Mutating a minibinder against an antitoxin domain

The target is the antitoxin Xre/MbcA/ParS-like toxin-binding domain-containing protein from Metallibacterium sp.

Target sequence: MNAVAIEAGLGIFENVGRVLGMRVRSEEDILRATSRGLPVRAYNKADKLFGFPAGLIGSATTIRRRQENNAPLSRAESEALVRVLRVFAEAAQLYGDDAKAIAWMKRPAKYLDGRPPVSPLALSATDSGARLMEAQITKTAYGMPG

Starting binder sequence: SMKEELEKILKMLEAETISSEDQVQVNIVVGIAANRLGNKEAEEIGFDFSSGKVSKERMKREVKKLIRELDQ

A model of the two together, with the target as the first chain:
């Protein structure tokens, strides 16, 4: 019962890996990859899909320099990228459609009391924002399986 | 079930205030339901509600319409 719930994230890892162009099967894979720094080609692949705003994963200047030098992302940049991709993978699984999940992630909404509208994409680059999005997606998935 | 989740959303919309967590639920549940029913208009109205462009009363009417679509 709870053991099955612990295994429920296997499709999530595969989807994160698909976007990064990397083999990802576990939390350990993510930990090792982010600790080394994700290759810049993984950033480029994700950026092509989402069109990241400047500063979301890293500053425009820093990211351009990494691209020119084929240098890995920093650990912090890698962790932000993975947080975004986890939320995407969960949303895509729920929608059954990558394009719909991306569109949802990019649309601002009034998710925070007393604050201007903000997109799930912007929230997902932060730890607290990603946790909020993941919790709500998971809640919906349990209520609307299939 | 989709119907049960939409009924929960309707109750949230009937409340005097909607918490941030419930606003996320409104957006996600309406979006998923509209998508599965092929109702592109409802999907956009859900986003417009979440961005403040559509009133709570309009959103309630659209959720009731989605529930009726499921009952057919």
């Amino acid at each position: 019962m709870n053991a099955v719930a612990i295994e429920a994230g296997l499709g999530i890892f595969e989807n994160v890996g698909r976007v990064l162009g990397m083999r990802v099967r576990s939390e350990e894979d993510i930990l090792r990859a982010t600790s080394r720094g994700l290759p810049v080609r993984a950033y480029n692949k994700a950026d092509k899909l989402f069109g990241f705003p400047a500063g979301l994963i890293g500053s425009a200047t820093t990211i351009r320099r990494r691209q020119e030098n084929n240098a890995p992302l920093s650990r912090a940049e890698s962790e932000a990228l993975v947080r975004v991709l986890r939320v995407f993978a969960e949303a895509a699984q729920l929608y059954g459609d990558d394009a719909k999940a991306i569109a949802w992630m990019k649309r601002p909404a009034k998710y925070l009391d007393g604050r201007p509208p903000v997109s799930p994409l912007a929230l997902s680059a932060t730890d607290s924002g990603a946790r909020l999005m993941e919790a709500q997606i998971t809640k919906t998935a349990y209520g609307m399986p299939g | 079930s989709m119907k049960e989740e939409l009924e929960k959303i309707l109750k949230m919309l009937e409340a005097e205030t909607i918490s941030s967590e419930d606003q996320v639920q409104v957006n996600i549940v309406v979006g998923i339901a509209a998508n599965r029913l092929g109702n592109k208009e409802a999907e956009e109205i859900g986003f417009d509600f979440s961005s403040g462009k559509v009133s709570k009363e309009r959103m309630k009417r659209e959720v009731k319409k989605l529930i009726r679509e499921l009952d057919q």

All structures and effects described here are computed predictions, not measurements, and real binding may differ.

The first mutant changes binder arginine 36 to lysine, and is expected to hurt greatly relative to the template, meaning the best design so far, here the starting sequence. Arg36, in the binder's second helix, hydrogen bonds to the backbone of target Met144. With lysine, the binder cannot be placed reliably on the target. The positive charge is conserved, so the position probably depends on arginine's longer reach or the hydrogen bonding geometry of its guanidinium group.

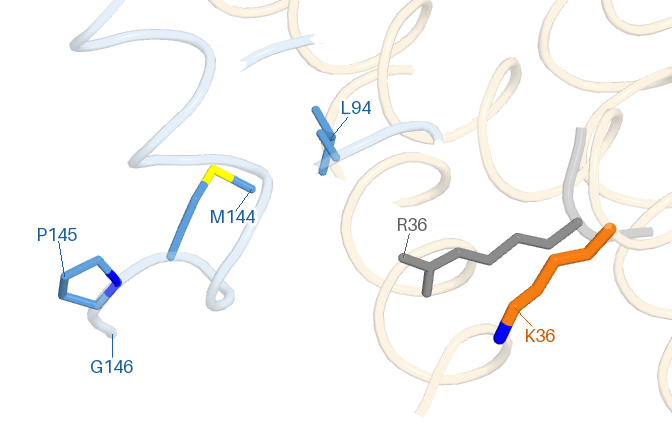
Arginine 36 to lysine, with the old side chain in gray, the new one in orange, and target Leu94, Met144, Pro145 and Gly146 in blue. These views use one predicted model apiece and draw its polar contacts as dashes; the discussion ignores those that don't recur across predictions.

Changing valine 29 to methionine, in the same binder helix, is also expected to hurt badly. Val29 rests against target Met144, whereas the mutant has no dependable predicted arrangement. Both side chains are hydrophobic, which suggests that shape matters: a long, flexible methionine may not fit where a compact valine does.

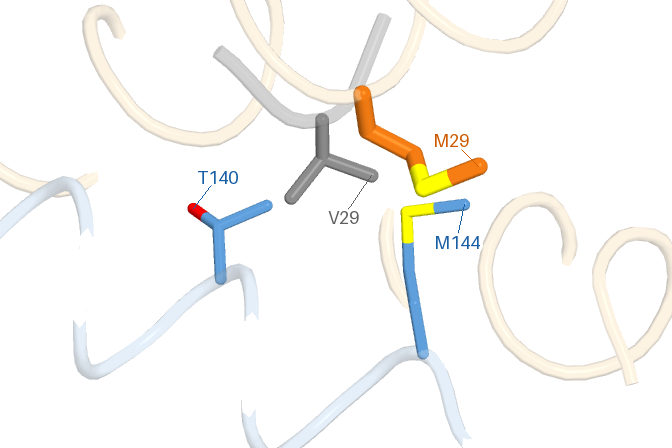
Valine 29 to methionine, beside target Thr140 and Met144.

The mutation of serine 19 to alanine, in the loop before the binder's second helix, is expected to hurt. Neither residue keeps a consistent contact with the target, so the contacts do not explain the result. A serine hydroxyl can cap the start of a helix, and the loss of such a cap is one possibility.

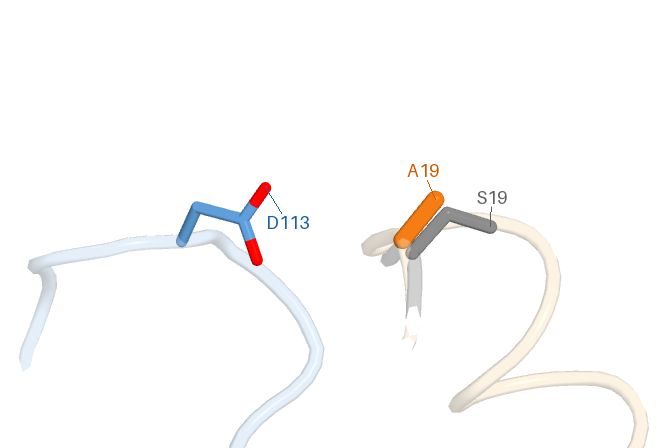
Serine 19 to alanine, shown with target Asp113.

In the binder's first helix, glutamate 5 to glutamine is expected to hurt. Glu5 lies against target Gly143 and Met144, while the neutral glutamine keeps only Gly143. Elsewhere, binder Glu21 gains a salt bridge to target Lys139, but hydrogen bonds are lost between the backbones of binder Ser1 and target Gly143, and from binder Asn27 to target Trp104 and Tyr111. These scattered changes suggest that the binder shifts as a whole.

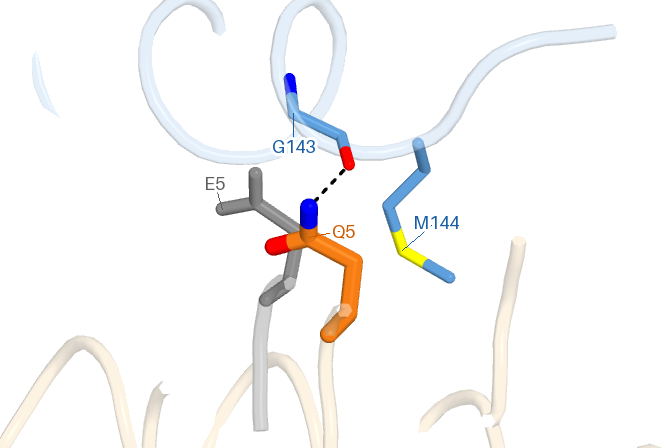
Glutamate 5 to glutamine, next to target Gly143 and Met144.

Changing glutamine 23 to lysine, in the binder's second helix, is expected to help greatly. Gln23 only grazes target Lys110. The lysine instead lies against target Tyr111 and forms a salt bridge with target Asp113. Its two parts seem well matched to this loop, the hydrocarbon stem suiting an aromatic ring and the charged tip suiting a carboxylate. Although the salt bridge from binder Glu43 to target Lys100 is lost, this mutant becomes the template.

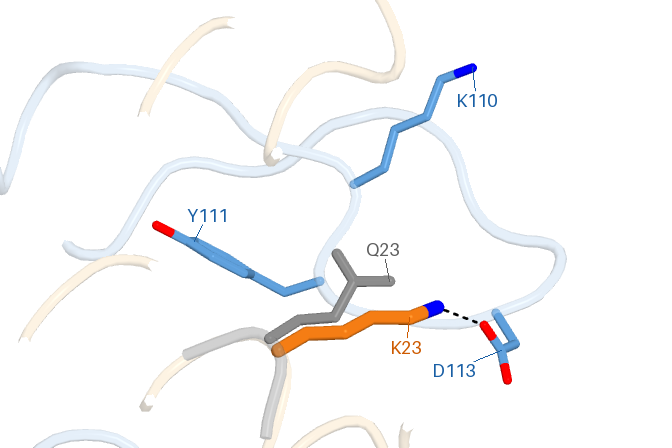
Glutamine 23 to lysine, with target Lys110, Tyr111 and Asp113.

On the new template, isoleucine 28 to leucine is expected to help. Both residues, in the middle of the binder's second helix, nestle among target Trp104, Gln136, Ile137 and Thr140. The salt bridge between binder Glu43 and target Lys100 also returns. Leucine branches farther from the backbone and generally favors helices more, so it may settle more comfortably among the same neighbors. The template now carries both Lys23 and Leu28.

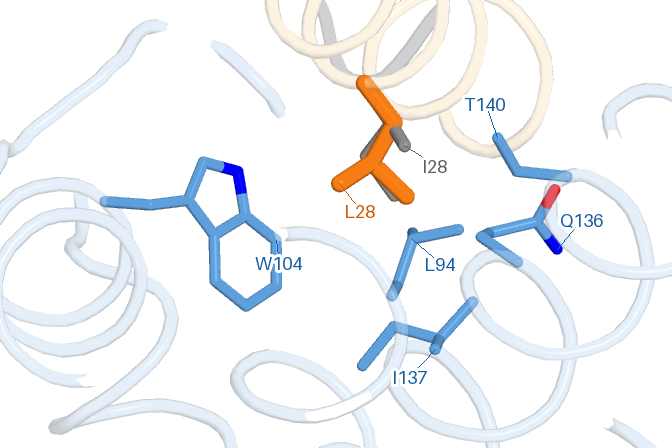
Isoleucine 28 to leucine, among target Leu94, Trp104, Gln136, Ile137 and Thr140.

Back in the binder's first helix, glutamate 5 to asparagine is expected to hurt severely. Asparagine keeps the contact with target Met144 but loses Gly143. Binder Ser1 and Met2 also lose their hold on this end of the target, while binder Lys8 and Ile9 take up contacts with Met144, as though the helix had slid. Since both neutral amides fare worse than glutamate, its charge may matter, and the shorter chain may add to the cost.

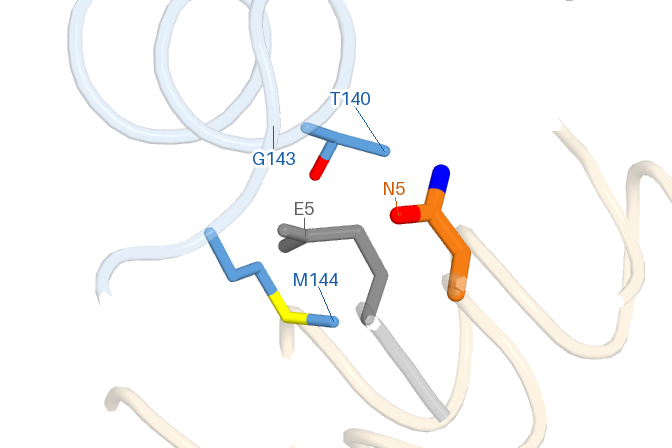
Glutamate 5 to asparagine, near target Thr140, Gly143 and Met144.

The mutation of serine 51 to methionine, in the binder's third helix, is expected to hurt greatly. Ser51 merely brushes target Pro108, Ala109 and Lys110, whereas methionine presses against target Ala109 and Pro117. Meanwhile, target Gln136 loses its contact with binder Glu21 and its hydrogen bonds with binder Gln25. Added bulk at the edge appears to disturb more valuable interactions at the center.

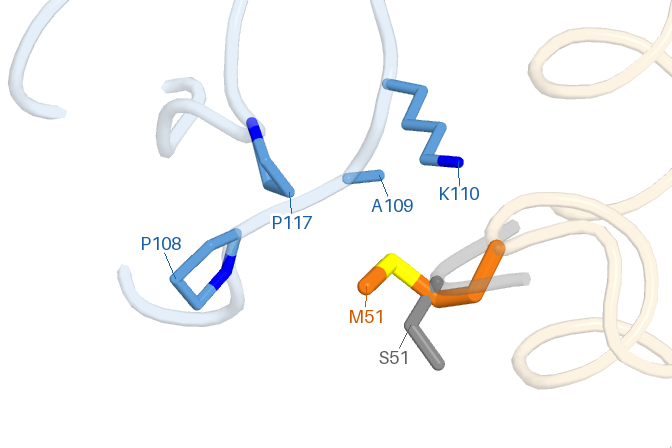
Serine 51 to methionine, with target Pro108, Ala109, Lys110 and Pro117.

Near the start of the binder's second helix, glutamate 21 to glutamine is expected to hurt. Either side chain lies against target Leu132 and Gln136, so the contacts offer no explanation. The negative charge may be useful at longer range, perhaps through attraction to target Lys139.

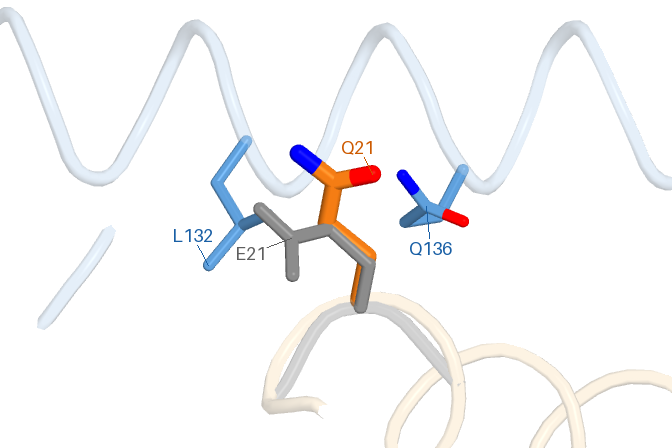
Glutamate 21 to glutamine, beside target Leu132 and Gln136.

Changing phenylalanine 47 to tyrosine, in the binder's third helix, is likewise expected to hurt. Both rings sit against target Trp104 and Arg107, leaving the cause unclear. One possibility is that the added hydroxyl gives up contact with water without finding a hydrogen bond partner in return.

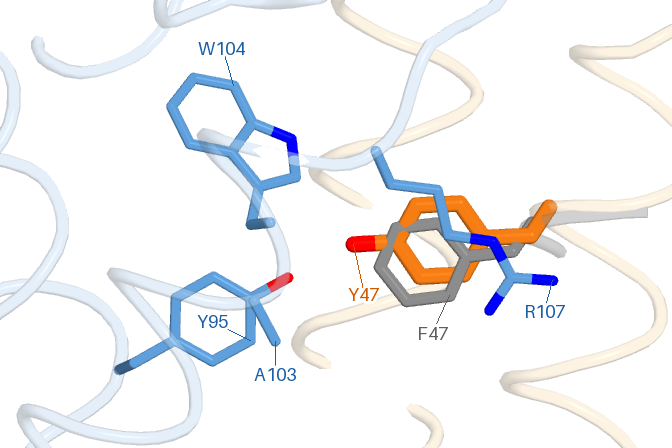
Phenylalanine 47 to tyrosine, with target Tyr95, Ala103, Trp104 and Arg107.

The mutation of alanine 33 to methionine, in the binder's second helix, is expected to hurt badly. Methionine turns a glancing contact with target Met144 into a fuller one, but binder Met2 loses its place on that residue and binder Ser1 loses its backbone bond to target Gly143. Binder Ser20 also trades the backbone of target Tyr111 for target Asp113, and binder Glu21 pairs with target Lys139. The larger side chain may be crowding out the binder's own amino terminus.

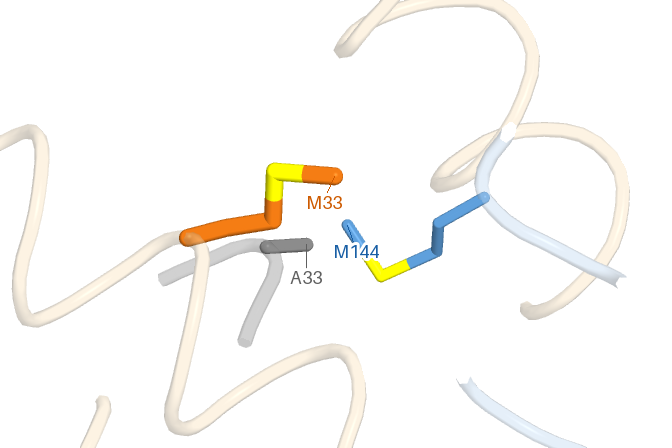
Alanine 33 to methionine, next to target Met144.

Little difference is expected from changing valine 24 to isoleucine in the same binder helix. Val24 fits against target Tyr111, Met133 and Gln136. Isoleucine keeps these neighbors and reaches target Leu132, while binder Glu21 loses its contact with that leucine. The gain and loss may cancel, and the template keeps valine.

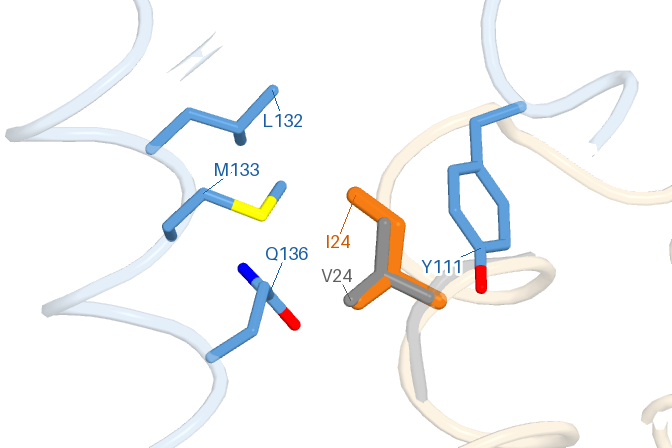
Valine 24 to isoleucine, among target Tyr111, Leu132, Met133 and Gln136.

In the binder's third helix, serine 50 to lysine is expected to hurt greatly. The backbone of Ser50 hydrogen bonds to that of target Lys110, and the mutant yields no trustworthy complex. Such a bond brings the chains close together, so there may be little room for a long side chain. Repulsion from target Arg107 or Lys110 could also contribute.

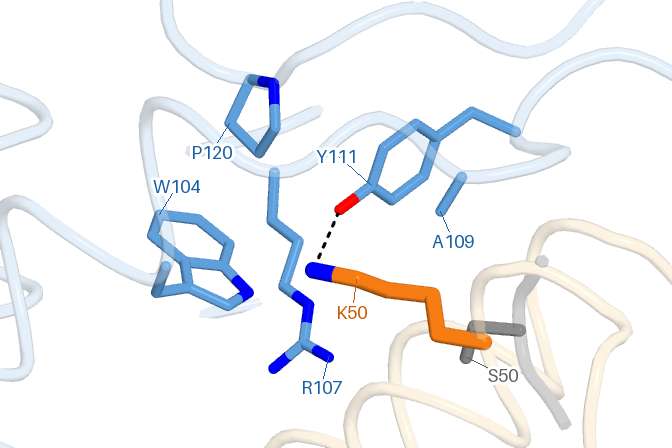
Serine 50 to lysine, with target Trp104, Arg107, Ala109, Tyr111 and Pro120.

Changing binder valine 24 to tyrosine is expected to hurt severely. The ring retains valine's neighbors and adds target Leu123 and Leu132. However, binder Glu21 comes away from target Leu132 and Gln136, and binder Lys23 from target Tyr111. The site apparently has room for isoleucine's extra carbon, but accepts an aromatic ring only at the expense of the surrounding contacts.

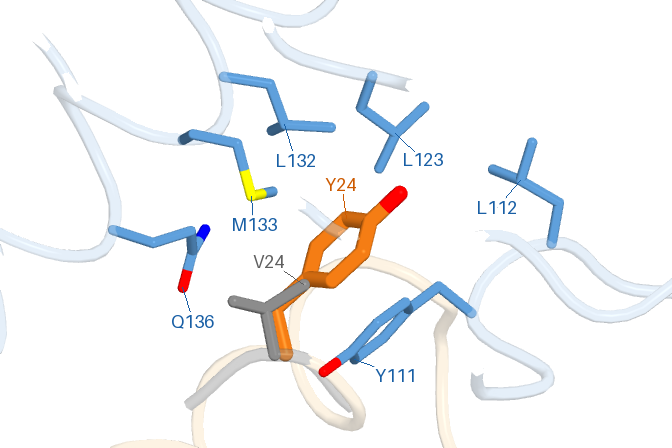
Valine 24 to tyrosine, among target Tyr111, Leu112, Leu123, Leu132, Met133 and Gln136.

The mutation of asparagine 27 to leucine, in the binder's second helix, is expected to hurt greatly. Asn27 hydrogen bonds to target Trp104 and Tyr111 and also leans on the tyrosine. With leucine, the binder's placement becomes uncertain. Leucine is similar in shape but its side chain cannot hydrogen bond, so these aromatic residues probably need a partner for their polar groups.

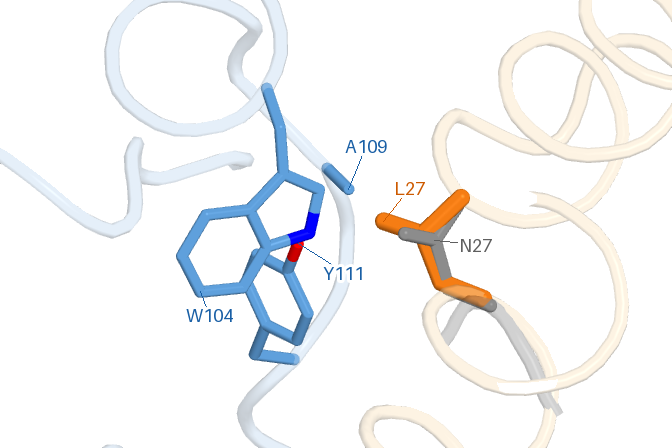
Asparagine 27 to leucine, near target Trp104, Ala109 and Tyr111.

Changing binder arginine 36 to leucine is expected to hurt badly. Leucine cannot supply arginine's hydrogen bond to the backbone of target Met144, and no reliable complex is predicted. Taken with the lysine mutant, this suggests that neither charge alone nor hydrophobic bulk replaces the guanidinium group.

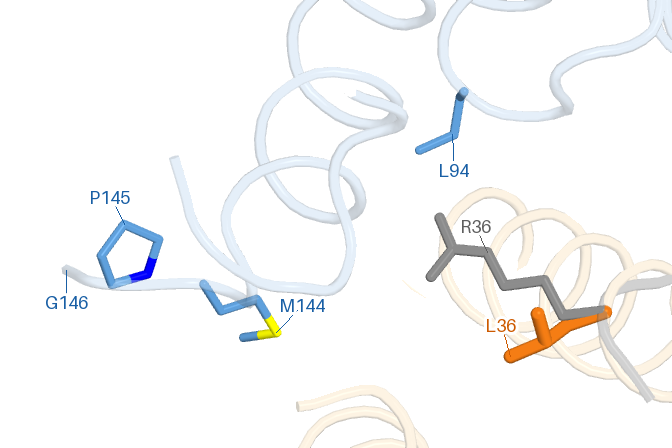
Arginine 36 to leucine, with target Leu94, Met144, Pro145 and Gly146.

The best design overall combines glutamine 23 to lysine with isoleucine 28 to leucine. Together they are expected to help greatly relative to the starting binder, and the interface is predicted with confidence.

Final binder sequence: SMKEELEKILKMLEAETISSEDKVQVNLVVGIAANRLGNKEAEEIGFDFSSGKVSKERMKREVKKLIRELDQ

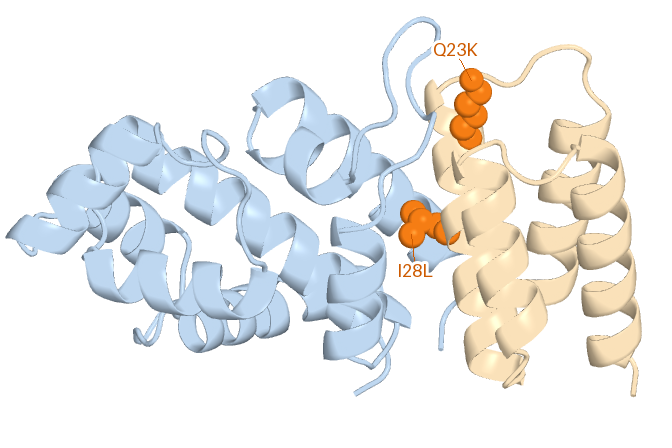
The final complex, with the target in pale blue, the binder in pale orange, and binder Lys23 and Leu28 as orange spheres.

Against this target, the predictions favor an interface carried by the binder's second helix. Its aliphatic side chains should be of moderate size: valine or isoleucine at 24, leucine at 28 and valine at 29, alongside the untested Ile32. Its polar positions call for lysine at 23 to meet target Tyr111 and Asp113, asparagine at 27 for target Trp104 and Tyr111, and arginine at 36 for the backbone of target Met144. Binder Gln25, also untested, hydrogen bonds to target Gln136 and Thr140.

Around this core, the predictions favor glutamate at binder positions 5 and 21, phenylalanine at 47, alanine at 33, and serine at 19, 50 and 51. They disfavor neutralizing those glutamates, removing the hydrogen bonding groups at 27 and 36, and placing much larger side chains at 24, 29, 33, 50 or 51, where even a gain in local contact can cost interactions elsewhere.